Biochemist: The target is an antirestriction protein from Enterobacterales: MNIALPDTSLVPAPITATLIPNEQRLSFWPQHFSTVPQWILLEPRVFSRMDALCVDYTGGIWNFFTLSNGGAFIAPDGDETWSLCNVLNGNSAILGNEAAGIAVCLLAWNYHAWHTGSDVMCDHFYRLRNYALQHPECSAILQIID

The starting minibinder is: MRSDFEARARKTFSEIEEGLPEERKEIAREIFDRYMRALKGNNDVALEEAIQKLMFFAEDIEDENEELTDPLVDFLEIAFKALLEAEKEESEER

This is the structural model for those sequences.
Amino acid sequence: MNIALPDTSLVPAPITATLIPNEQRLSFWPQHFSTVPQWILLEPRVFSRMDALCVDYTGGIWNFFTLSNGGAFIAPDGDETWSLCNVLNGNSAILGNEAAGIAVCLLAWNYHAWHTGSDVMCDHFYRLRNYALQHPECSAILQIID
Amino acid sequence: MRSDFEARARKTFSEIEEGLPEERKEIAREIFDRYMRALKGNNDVALEEAIQKLMFFAEDIEDENEELTDPLVDFLEIAFKALLEAEKEESEER
Repeated sequence: MNIALPDTSLVPAPITATLIPNEQRLSFWPQHFSTVPQWILLEPRVFSRMDALCVDYTGGIWNFFTLSNGGAFIAPDGDETWSLCNVLNGNSAILGNEAAGIAVCLLAWNYHAWHTGSDVMCDHFYRLRNYALQHPECSAILQIID
Repeated sequence: MRSDFEARARKTFSEIEEGLPEERKEIAREIFDRYMRALKGNNDVALEEAIQKLMFFAEDIEDENEELTDPLVDFLEIAFKALLEAEKEESEER
């Protein structure tokens, strides 16, 4: 039963996130979402979702990320944790900055896809969801978006 | 190019303001006026900030009046792309 494994892994390569420099924030939305109808509403939609999920949220700086699978998302800057409560499904969780951003963006992407009927927006939702599935805080993310 | 945006902006803002409930009209005028001043001042930083305020306003009124949101979104996408093209041309001239 001692079979030598090849050097290449048989597991899927992990999805990586790349931070976008602040000076490129404006181009982020059209660069990744320009074929999505009403893409210009995506940024305010994310902040509306964060405000709805987190009573303690009072604004702040967010970081912008691209994903190696073609997805994209944004998340609060810093080392904070966020207490999120989704009143629609009754679930609450405490998440770090990246996980909170992922959860909020998943809800915003899902709403926007439903609202516009955009297959491209659906693709963005599933690309971000695949990243969430490998995240250390996956269970908390999935509870919030359930 | 700027006079085209100015005329389009005025038409769009007038239509939006007319359809808004009275309690939103004062805030809308402040946001619209900020954009018009930034456009007249030929200040790209102020214009970017004004466009961002318009984006948040458009999302904020969406649930109340989708018909008001559509023309504002159409305007904003054109104005935003024009701002990006101007910034891209600046970086390429270096």

Structural biologist: Every structure and binding verdict here is computed, not measured.

Biochemist: What is the expected effect of the binder mutations L76R+E77L+K81F?

Structural biologist: They are expected to diminish binding greatly. In the binder's fourth helix, L76 originally rests on target I40, and E77 on target W39 and I40, while K81 has no lasting partner. Arginine may suit that greasy patch poorly, but the mutant cannot be placed reliably.

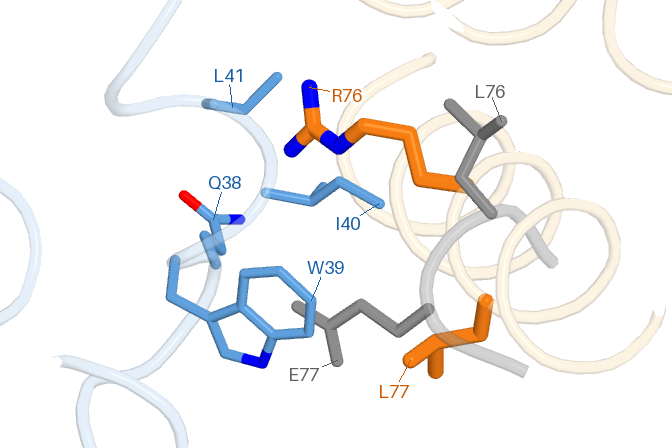
E77L and L76R overlaid on the earlier pose near target W39 and I40, with old side chains gray, new ones orange and target residues blue. The close-ups each come from a single predicted structure, whose polar contacts are dashed; the discussion ignores those that don't recur across predictions.

Biochemist: Is M55L+E62F+L83Q a stronger or weaker binder than the starting design?

Structural biologist: Far weaker, as predicted, with no dependable pose. In the third helix, M55 lies against target I40 and P44, and E62 forms a salt bridge with target R45 and a hydrogen bond with target H115. Phenylalanine can make neither bond, a plausible cost. L83 only grazes target L26.

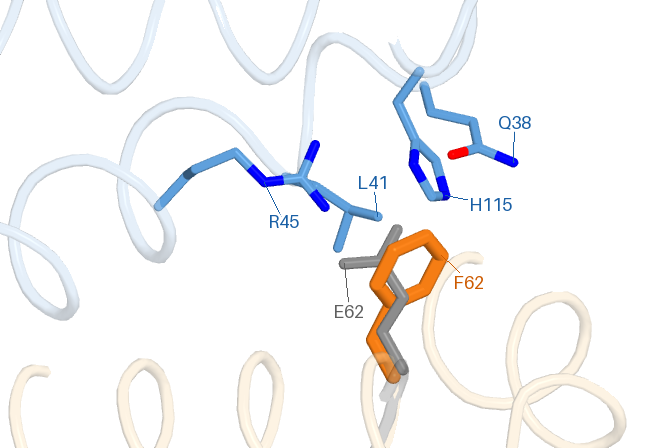
E62F beside target R45 and H115.

Biochemist: True or false: E48M+M55Q+K88L binds less tightly.

Structural biologist: False; it is predicted to bind more tightly and becomes the best design so far. Q55 keeps methionine's packing, and its amide adds a hydrogen bond to the backbone of target I40. M48 covers target L26 as glutamate did, L88 stays uninvolved, and binder E77 gains a bond to the target's W39 backbone. The added bonds may help, though no mutation is isolated.

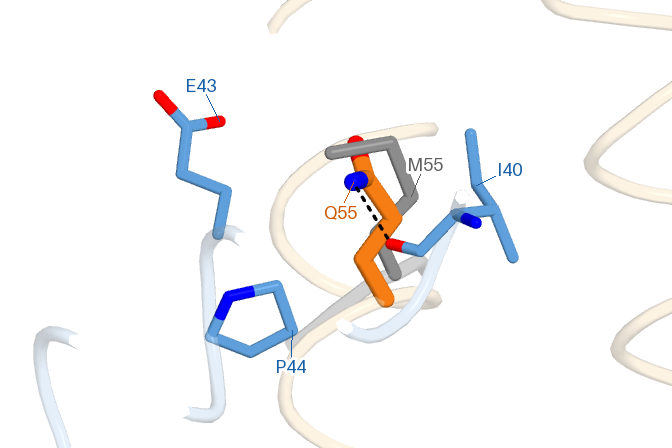
M55Q beside target I40, E43 and P44.

Biochemist: Is adding F80W+K81A+L84F harmful or helpful?

Structural biologist: Very harmful, in the prediction. W80 keeps phenylalanine's place against target L26, P30, W39 and I40, adding a backbone bond to L26. F84 extends from target L26 and S27 to P30. However, A81 gives up lysine's contact with target W39, and binder D63 loses its hydrogen bond to target Y111. The contacts don't readily explain so large a drop.

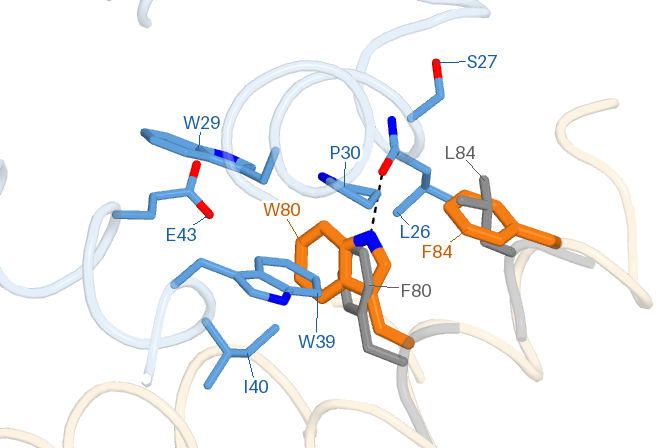
F80W and L84F near target L26, S27, P30 and W39.

Biochemist: What should Q55H+E62T+D70G do to binding?

Structural biologist: It is expected to weaken it sharply, and the pose is uncertain. Threonine lacks the charge to pair with target R45, glycine cannot reproduce D70's hydrogen bond to target Q38, and histidine may miss the backbone that Q55 reaches.

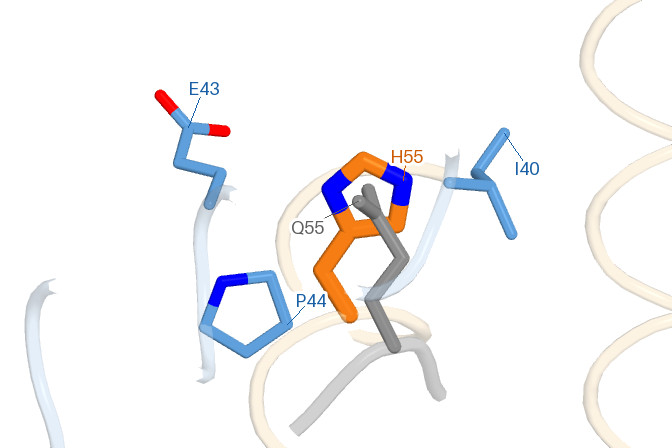
Q55H near target I40, E43 and P44.

Biochemist: Is E59G+D63E+F80L stronger or weaker than the best design so far?

Structural biologist: Much weaker by prediction, without a trustworthy pose. Glycine removes the side chain that lies along target P44 and R45 and bonds to target S48. Leucine offers the target's hydrophobic patch less surface than F80, and the longer E63 may disturb the bond to target Y111.

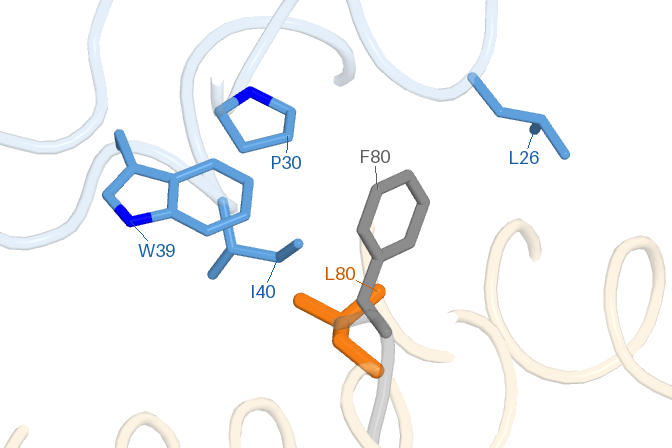
F80L overlaid on the earlier pose, by target L26, P30, W39 and I40.

Biochemist: True or false: K25R+E77V+L84M loosens binding.

Structural biologist: True, it is predicted to bind less tightly. V77 still touches target W39 and I40 but loses glutamate's backbone bond. M84 keeps leucine's contacts and adds target P30, while position 25, in the second helix, stays out of the interface. Either interface mutation could be responsible.

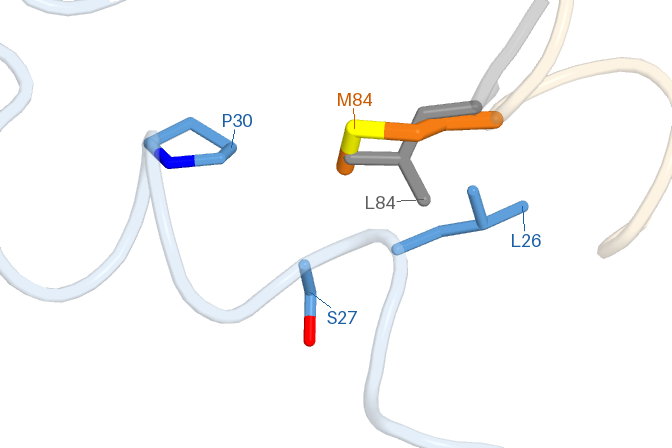
L84M beside target L26, S27 and P30.

Biochemist: Does E59Q+V73E+L84G harm or help the complex?

Structural biologist: The predicted harm is large, and no convincing pose emerges. Q59 removes a charge near target R45, E73 introduces one where valine nestles against target Q38, I40 and L41, and G84 abandons leucine's packing. The last two seem especially ill suited to their surroundings.

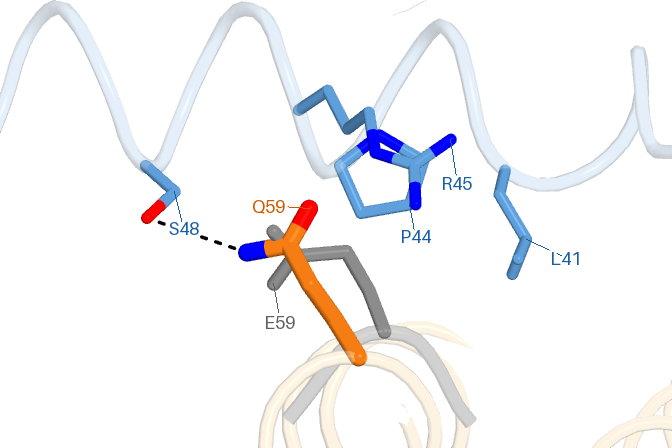
E59Q near target P44, R45 and S48.

Biochemist: What effect is expected from E59Q+D63Y+F80I?

Structural biologist: A large loss of predicted binding. Q59 keeps the bond to target S48 and adds one to the target's P44 backbone, but leaves R45. Y63 loses the bond to target Y111, and the smaller I80 no longer reaches target P30. These losses may outweigh the gain.

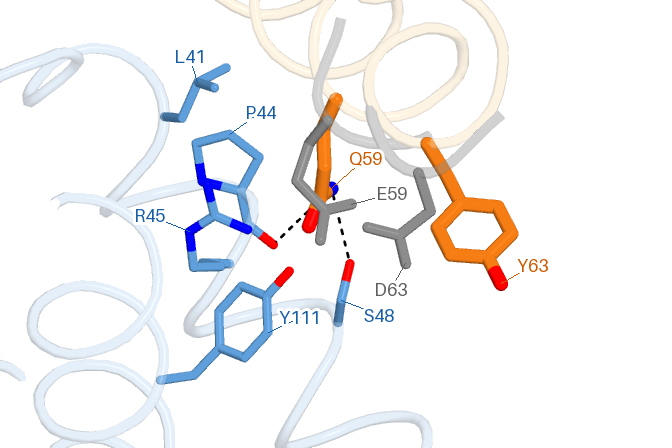
E59Q and D63Y near target P44, R45, S48 and Y111.

Biochemist: Stronger or weaker with E59L+E62D+K81G?

Structural biologist: Neither; predicted binding is about equivalent, so it isn't adopted. L59 packs against target P44 and R45 without the S48 bond. The shorter D62 keeps target H115 but loses the salt bridge, and G81 leaves target W39. Bonds to target Y111 and Q38 also vanish. Leucine's nonpolar packing may compensate.

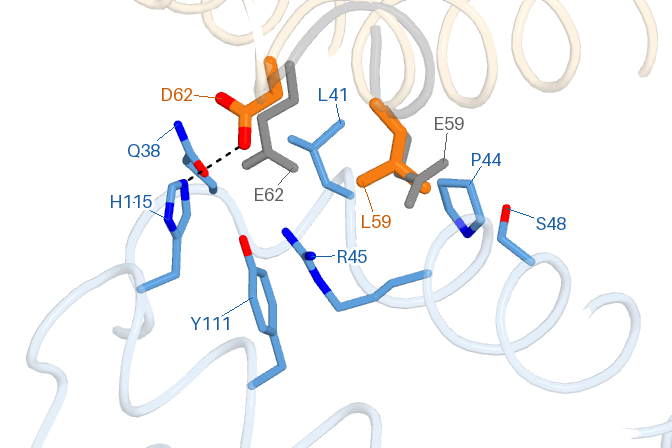
E59L and E62D by target P44, R45, S48 and H115.

Biochemist: True or false: E59S+V73A+F80W binds less tightly.

Structural biologist: False; computed binding is roughly equal, and the best design so far stands. S59 retains only target P44, A73 just brushes target I40, and bonds to target H115 and Y111 disappear. Backbone bonds from W80 to target L26 and from E77 to target I40 may offset this. Tryptophan thus looks tolerable at 80, at least in this company.

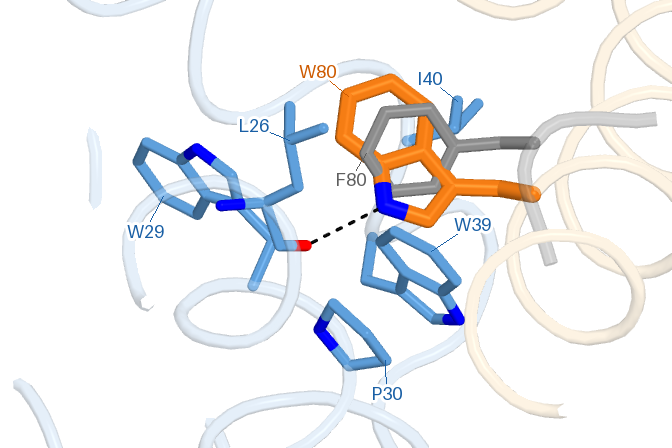
F80W among target L26, P30, W39 and I40.

Biochemist: Is Q52K+A58R+L84F harmful or helpful?

Structural biologist: Strongly harmful, by prediction, with no reliable placement. Q52 and A58 only skim target E43 and L41, respectively. A long, charged arginine may fit poorly in alanine's space, and phenylalanine may be too bulky at 84.

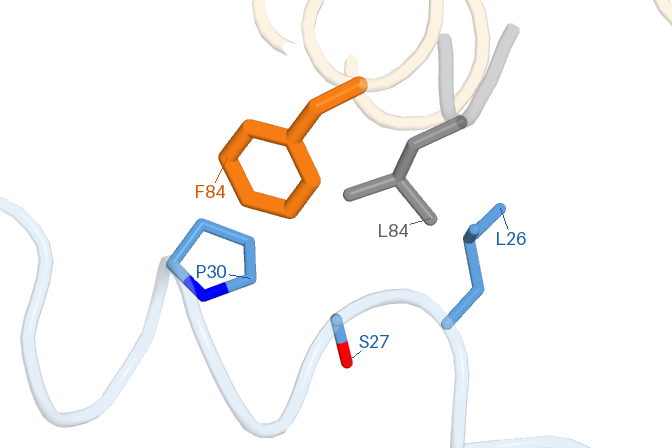
L84F near target L26, S27 and P30.

Biochemist: How should E59D+E62D+L84F affect binding?

Structural biologist: It is expected to diminish it greatly, although both aspartates form salt bridges with target R45. Bonds to target S48, Y111 and Q38 are lost, and F84 trades target L26 for P30. Every mutant carrying L84F has fared very badly, which casts suspicion on it without isolating it.

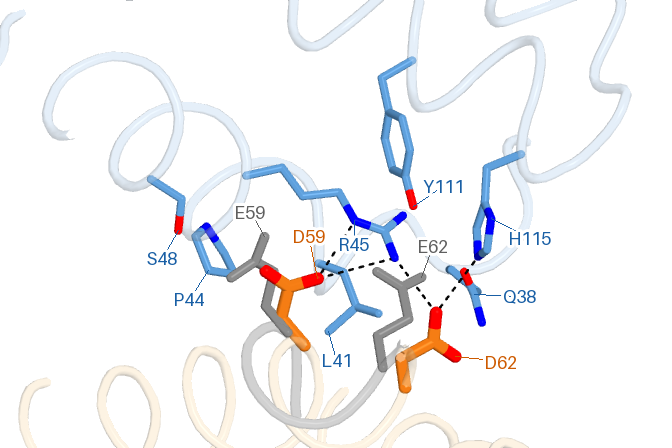
E59D and E62D around target P44, R45 and H115.

Biochemist: Is E59L+E77T+S91Q stronger or weaker?

Structural biologist: Stronger, as predicted, making it the best design so far. L59 again lies along target P44 and R45, this time with E62's salt bridge intact. T77 keeps only its packing on target W39, so glutamate's backbone bond appears dispensable. Q91 reaches the backbone of target E23 with a hydrogen bond, where serine had no steady contact. The credit can't be divided.

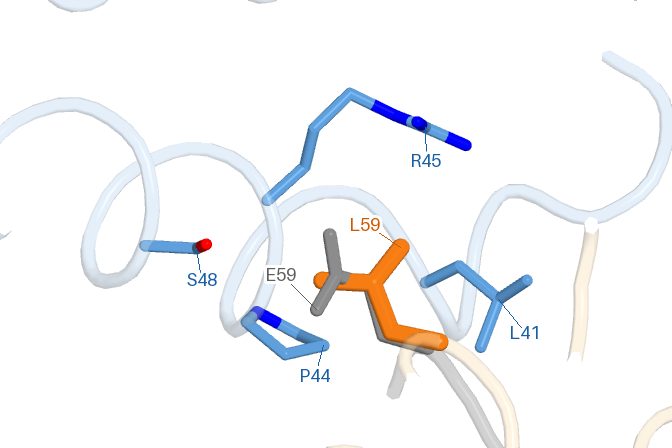
E59L beside target P44, R45 and S48.

Biochemist: True or false: adding L59A+E62L+D63F weakens binding.

Structural biologist: True, and greatly so in the prediction, which finds no secure pose. Alanine offers target P44 less surface, leucine cannot bond to target R45 or H115, and F63 adds bulk where aspartate now just grazes target Y111 and H115.

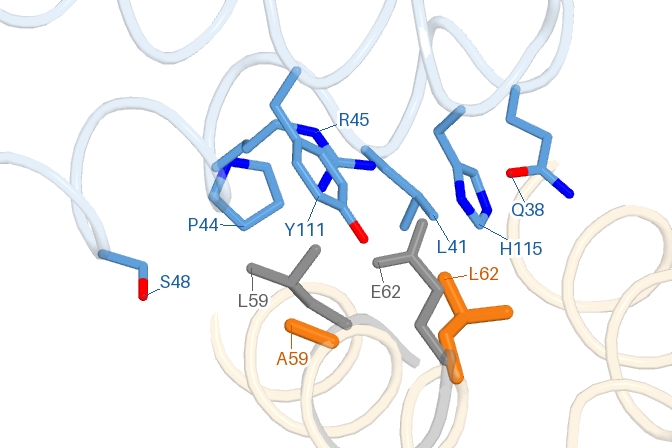
L59A and E62L overlaid on the earlier pose, near target P44, R45 and H115.

Biochemist: Is Q55E+F56Y+E62D harmful or helpful?

Structural biologist: Harmful, the modelling says. E55 cannot donate glutamine's hydrogen bond and brings a negative charge close to target E43, probably a repulsion. D62 loses the salt bridge, and binder V73 and L76 slip off target I40. Y56 packs against target P44 and F47 just as phenylalanine does.

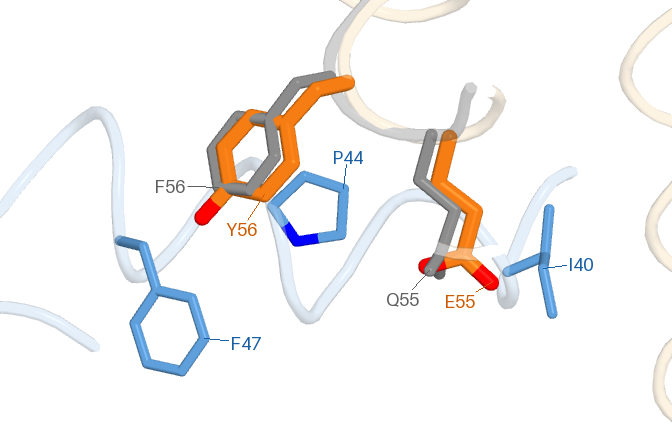
Q55E and F56Y by target I40, P44 and F47.

Biochemist: Which design is best overall?

Structural biologist: The one carrying E48M+M55Q+K88L and E59L+E77T+S91Q, predicted to bind better than the start, with a confidently modelled interface: MRSDFEARARKTFSEIEEGLPEERKEIAREIFDRYMRALKGNNDVALMEAIQKLQFFALDIEDENEELTDPLVDFLTIAFKALLEAELEEQEER

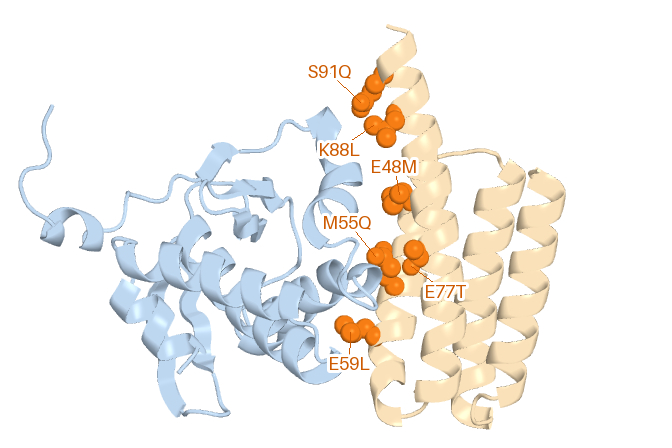
The final complex, with the target pale blue, the binder pale orange and the mutated side chains as orange spheres.

Biochemist: What does this target want from a binder?

Structural biologist: The predictions favor nonpolar packing from the third and fourth helices, edged by polar bonds. An aromatic at binder position 80 covers target L26, P30, W39 and I40, supported by M48, V73, L76, T77 and L84. F56 sits against target P44 and F47, and L59 against P44 and R45. Glutamines at 55 and 91 reach the target's backbone, D70 bonds to target Q38, and a long acidic side chain at 62 engages target R45 and H115.

They disfavor new charges at 55, 73 or 76, losing the acid at 62, smaller aliphatic residues at 80, and replacing L84, particularly with phenylalanine. Since the mutations all come in groups, each preference remains an inference.